Q: The target is a DUF465 domain-containing protein from Pseudomonadota, possibly just one domain: MRMNVDTDHPAANEPMPAQMRLSILKDRHRALDRELIDLQLQPLADQLHIRRLKREKLRLRDAIEFLKDEIVPDIDA

The starting binder is a nanobody: QVQLQESGGGLEQAGDSLRLSCAASGLTFSTYGMGWFRQAPGKEREFVAYIMSDGSGTYYTNSVKGRFTISRDNAKNTVYLQMNSLKPEDTAVYYCARITDIFGLVSGKPPGYWGQGTQVTVSS

The two are predicted to dock like this:
Amino acid sequence: MRMNVDTDHPAANEPMPAQMRLSILKDRHRALDRELIDLQLQPLADQLHIRRLKREKLRLRDAIEFLKDEIVPDIDA
Amino acid sequence: QVQLQESGGGLEQAGDSLRLSCAASGLTFSTYGMGWFRQAPGKEREFVAYIMSDGSGTYYTNSVKGRFTISRDNAKNTVYLQMNSLKPEDTAVYYCARITDIFGLVSGKPPGYWGQGTQVTVSS
């Protein structure tokens, strides 16, 4: 199906370039890695909080891979 | 829940300087990158500046490079925007944002929630 949407601005500015958005996702992923390492070494760490961070880290990994495919042509799919 | 409160806006003359602050409350400020966005009357919000969670890197839209500096103080849960050499084109409401919406980042859309912002007006 051909997408012909009236609300799109094909030549409009992009508020955050895709490469920058990828860097932001990677920054958050690295920050979560460091926090998880520190928390999992503590005997009184909140296990519910740890599980939430692990879930967010998985979502970040998937988002990073998706955005990489949009920047680089999807030849190897 | 996270709350972001921008401050420091005002009326300035072209060529002047102004420093915006954004105080964050809530969870682990130091694990999130932070950004500034702005919206001029009749225009869409546009990206201004971004700083990584540990302050190790920054990014600026081209129109502010060399004039604006983003910084953060993780001990105070605060991000700053130092705006030098102000121009009338910088007139806008400035919004601080914690960049947390993974689907928004994938799609290139700005974050889904914003504070009230702080007005910066630059006259000739």

Where do they meet?

A: Mainly on the target's helices. The binder's CDR1 and CDR2 loops hydrogen-bond to target R28 and D27, its framework covers target M16 and M20, and CDR3 reaches target R21 and a hydrophobic patch including I24, L25, L60, A63 and F66. Numbering is sequential along each chain, not an antibody scheme. All structures and binding outcomes here are computed, not measured.

Q: If you try M52P+S107G in the binder, what do you anticipate?

A: A decline in predicted binding. In CDR2, M52 rests against target D27, while S107 in CDR3 grazes target R21. The mutant cannot be placed reliably; proline may distort CDR2.

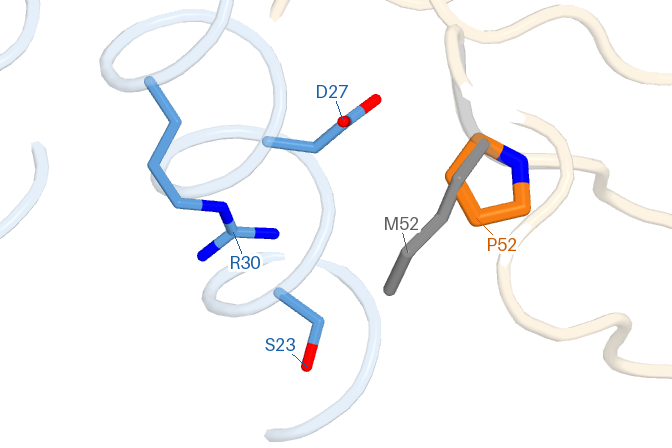
M52P overlaid on the earlier pose, with the old side chain gray, the new one orange, and target S23, D27 and R30 blue. These views use one predicted model apiece and draw its polar contacts as dashes; the text counts only contacts that most of the models share.

Q: Suppose someone swaps in M52L+S107R. Is that an upgrade?

A: No, the prediction is more of a wash, so the start remains the working design. Leucine keeps methionine's contact with target D27, and arginine, like serine, only brushes target R21.

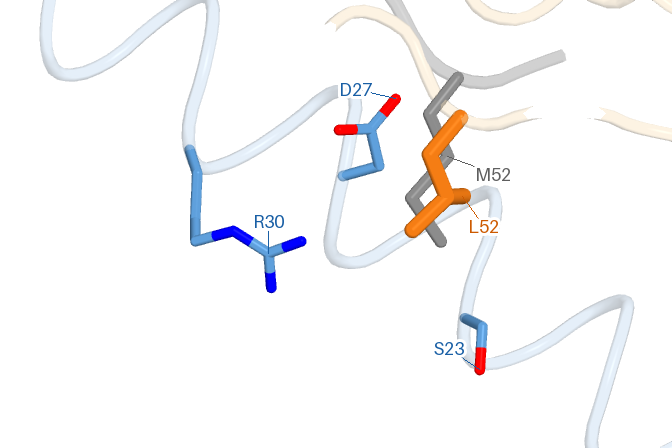
M52L beside target S23, D27 and R30.

Q: Does Y32F+S53R outperform the working design?

A: No, it is predicted to underperform, with no dependable pose. The hydroxyls of Y32 in CDR1 and S53 in CDR2 hydrogen-bond to target R28 and D27 respectively, and removing both plausibly loosens the loops' hold.

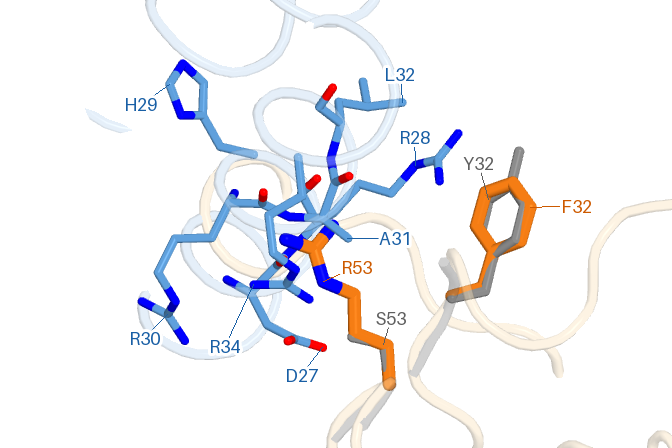
S53R and Y32F overlaid on the earlier pose near target D27 and R28.

Q: What would you expect from Y32P+G108R?

A: Weaker modelled binding. Proline cannot reproduce Y32's hydrogen bond to target R28, and arginine at CDR3 position 108 might repel nearby target R21. The placement is too uncertain to confirm either explanation.

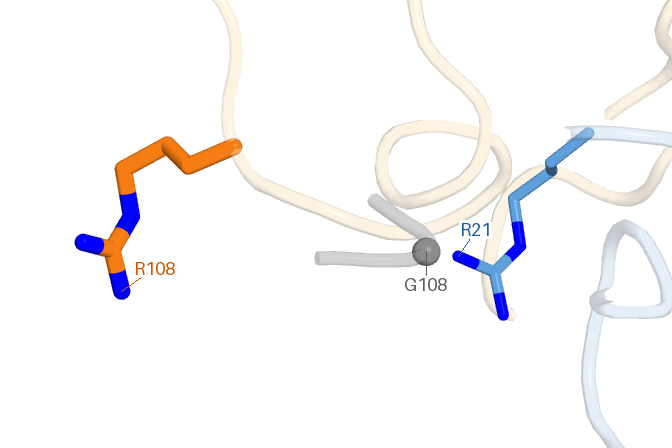
G108R overlaid on the earlier pose beside target R21.

Q: Would I102P+P110F be an upgrade?

A: Yes, a predicted upgrade, and it becomes the working design. In CDR3, P102 keeps isoleucine's contacts with target R59 and L60, while F110 reaches hydrophobic target M16 where proline had no steady partner. The pose shifts, adding a salt bridge from binder D101 to target R59 and a hydrogen bond from binder E46 to target N13. Neither mutation can take sole credit.

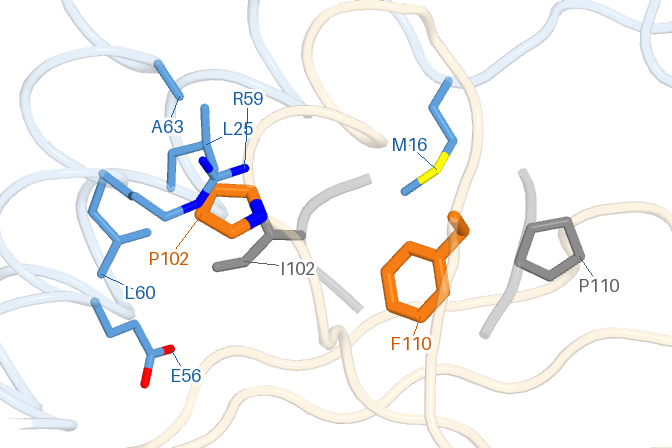
I102P and P110F with target M16, R59 and L60.

Q: Does G33V+F103Y beat the working design?

A: No, it falls short in the prediction. In CDR1, V33 meets target I24 and D27, where glycine only skimmed D27. But CDR3's F103 lies against target R59, D62 and A63, and tyrosine hardly reaches R59. Either the hydroxyl or valine's bulk could drive the accompanying shift in pose.

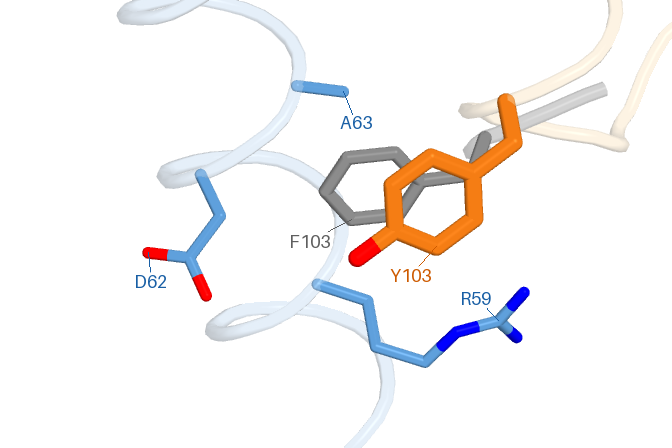
F103Y beside target R59, D62 and A63.

Q: What do you anticipate for Y50L+G108Y?

A: A large predicted decline, without a reliable pose. Framework Y50 covers target M20 and I24, which the smaller leucine may fail to span. Tyrosine at binder position 108 could also crowd target R21.

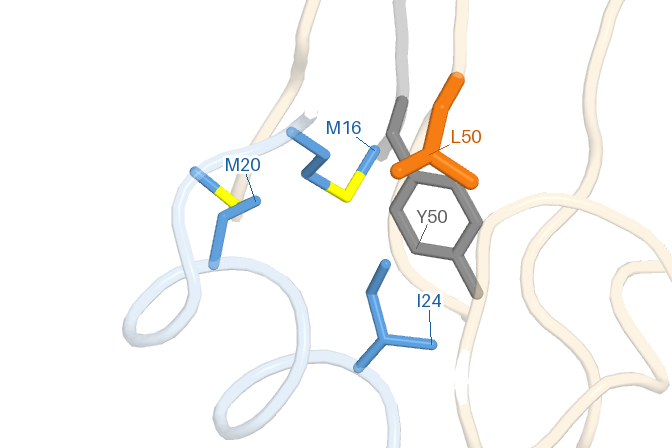
Y50L beside target M16, M20 and I24.

Q: Suppose M52H+P102I goes in. Is that an upgrade?

A: No, a computed downgrade. H52 retains methionine's contacts and adds a hydrogen bond to target S23. However, I102 keeps target L60 but not R59, the pose moves, and binder D101 loses its salt bridge. A new hydrogen bond need not offset losses elsewhere.

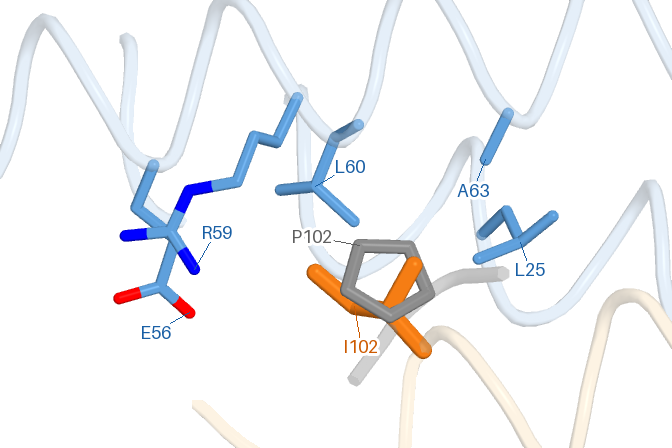
P102I beside target R59, L60 and A63.

Q: Does T28N+Y32K outperform the working design?

A: No, it is predicted to do far worse and has no trustworthy pose. In CDR1, T28 only grazes target E35, but Y32 both leans on and hydrogen-bonds to target R28. Lysine probably brings repulsion to that arginine instead.

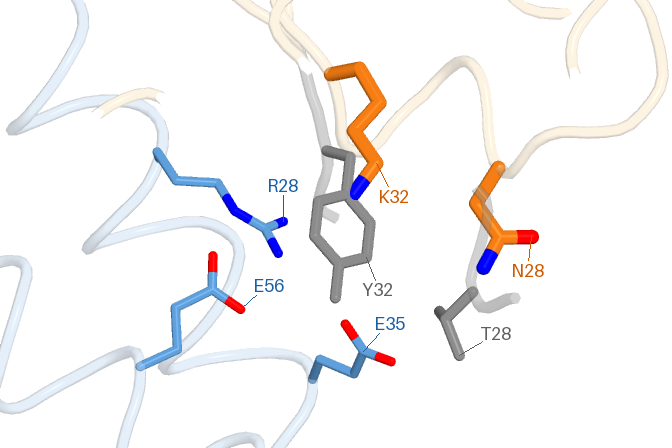
Y32K and T28N with target R28, E35 and E56.

Q: What outcome would M52L+I99F bring?

A: A predicted improvement, and both mutations carry forward. L52 keeps target D27 but leaves S23. In CDR3, I99 touches target R28, whereas the larger F99 spans target I24 too. As the pose adjusts, binder Y32 gains a hydrogen bond to target E56. The ring may fill the space better, though no mutant isolates it.

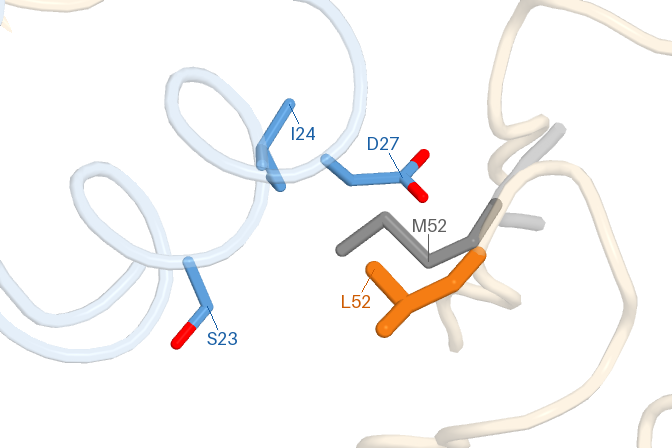
M52L beside target S23, I24 and D27.

Q: Is swapping in S107D+G112Y an upgrade?

A: No, a modelled downgrade. In CDR3, D107 loses serine's faint contact with target R21, and Y112 merely skims target N4, V5, D6 and M16, where glycine had no steady contact. The pose shifts and binder Y50 leaves target M16, but these changes do not clearly explain the result.

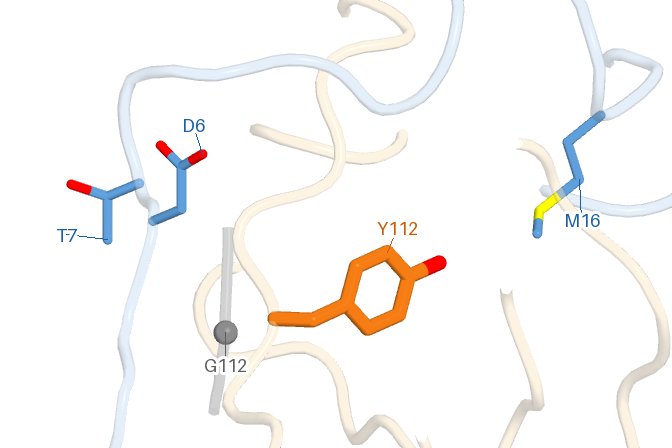
G112Y near target D6, T7 and M16.

Q: Does S53D+L105T do better than the working design?

A: No, predicted binding is far worse, and the placement is uncertain. Aspartate puts a negative charge where S53 hydrogen-bonds to acidic target D27. In CDR3, L105 nestles against target I24 and L25, which probably suit a shorter, polar threonine poorly.

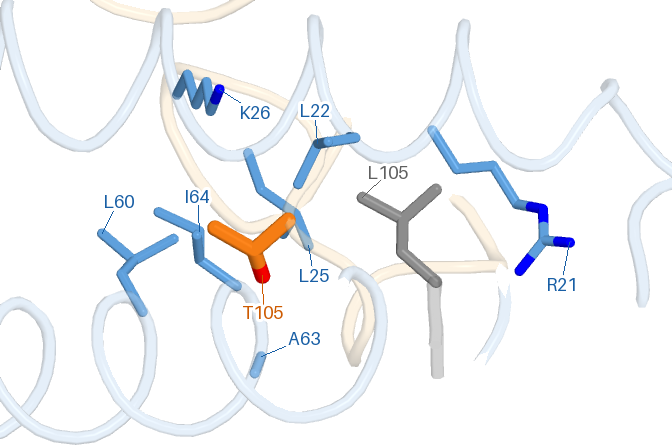
L105T overlaid on the earlier pose near target R21, L25 and L60.

Q: If you try T31S+P111V, what do you expect?

A: An improvement in modelled binding, making this the working design. In CDR1, S31 keeps threonine's hydrogen bonds to target R28, gives up contact with target A31 and adds a hydrogen bond to target E35. In CDR3, V111 meets target D8, where proline had no steady partner. Binder F99 also gains target L25 and L60, so the benefit may be spread across several positions.

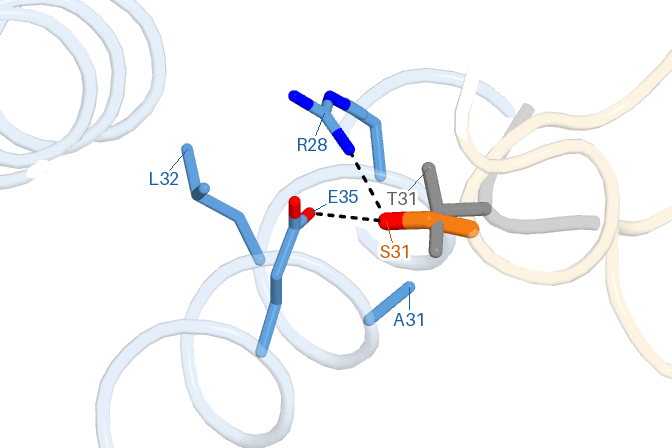
T31S beside target R28, A31 and E35.

Q: Would L52Y+S107K be an upgrade?

A: No, a large predicted downgrade. Y52 touches target S23 as well as D27, while K107 loses serine's slight contact with target R21. The pose shifts, costing binder S31 a hydrogen bond to target R28 and pulling binder F99 off target L25 and R28. Those losses probably outweigh the new contacts.

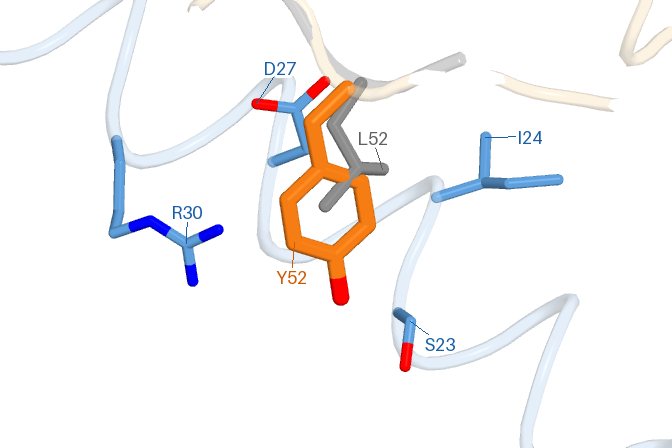
L52Y beside target S23, I24, D27 and R30.

Q: Does Y50R+L52I outperform the working design?

A: No, it is predicted to underperform badly, with no convincing pose. Arginine brings charge to where Y50 covers hydrophobic target I24, and isoleucine's branching may fit against target D27 less well than leucine's.

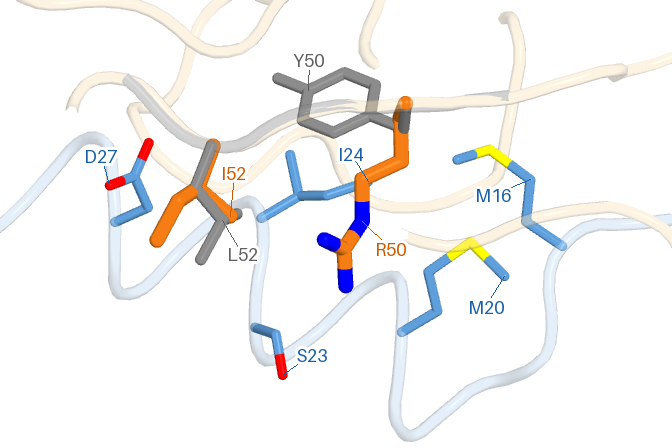
L52I and Y50R overlaid on the earlier pose near target M20, I24 and D27.

Q: What do you anticipate from G33K+L105A?

A: A steep decline in predicted binding. Lysine may not fit where G33 sits close to target D27, and alanine removes most of the side chain that meets target I24 and L25. Without a reliable pose, both reasons remain inferences.

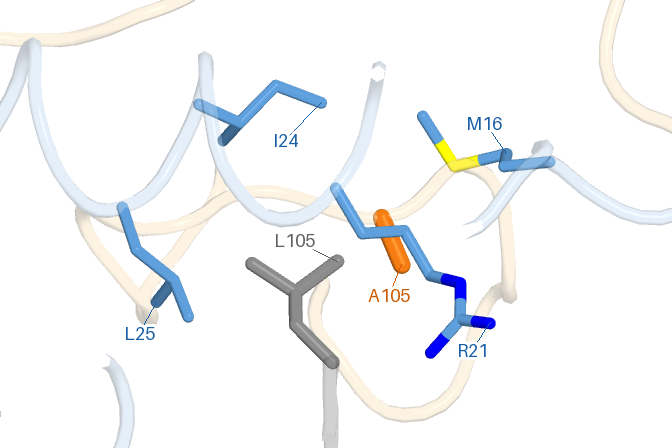
L105A overlaid on the earlier pose near target R21, I24 and L25.

Q: Which design is best overall?

A: The one carrying T31S+M52L+I99F+I102P+P110F+P111V, which has a confidently modelled interface and is predicted to bind far better than the start. Its sequence is: QVQLQESGGGLEQAGDSLRLSCAASGLTFSSYGMGWFRQAPGKEREFVAYILSDGSGTYYTNSVKGRFTISRDNAKNTVYLQMNSLKPEDTAVYYCARFTDPFGLVSGKFVGYWGQGTQVTVSS

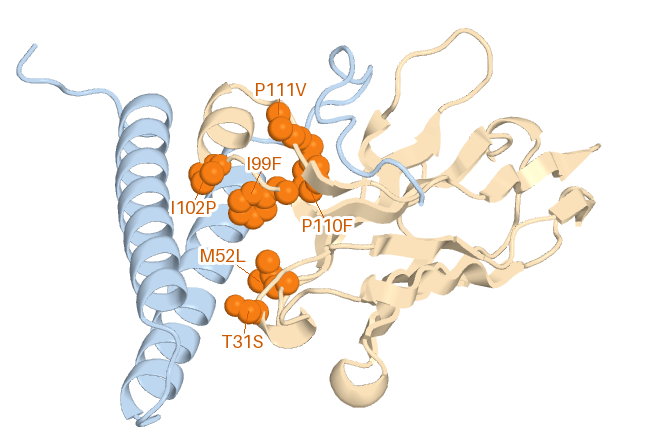
The final complex, with the target pale blue, the binder pale orange and the side chains that differ from the start as orange spheres.

Q: So what does this target want from a binder?

A: The predictions favor hydrogen bonds around target D27 and R28, supplied by small hydroxyl side chains at binder positions 31 and 53 and tyrosine at 32. Beside these, they favor broad hydrophobic coverage: binder Y50, F99 and L105 around target I24 and L25, and binder P102, F103 and V106 across target L60, A63 and F66. Binder D101 pairs with target R59, the backbone at binder 105 and 106 holds target R21, and the rings of binder F47 and F110 cover target M16. Leucine or methionine suits binder position 52.

They disfavor positive charge at binder 32 or 50, negative charge at 53, larger residues at 33 or 108, and shorter ones at 105. Because the mutations come in pairs, each preference is an inference. Overall, the predictions favor extending contact while preserving the hold on target D27, R28 and the neighboring hydrophobic patch.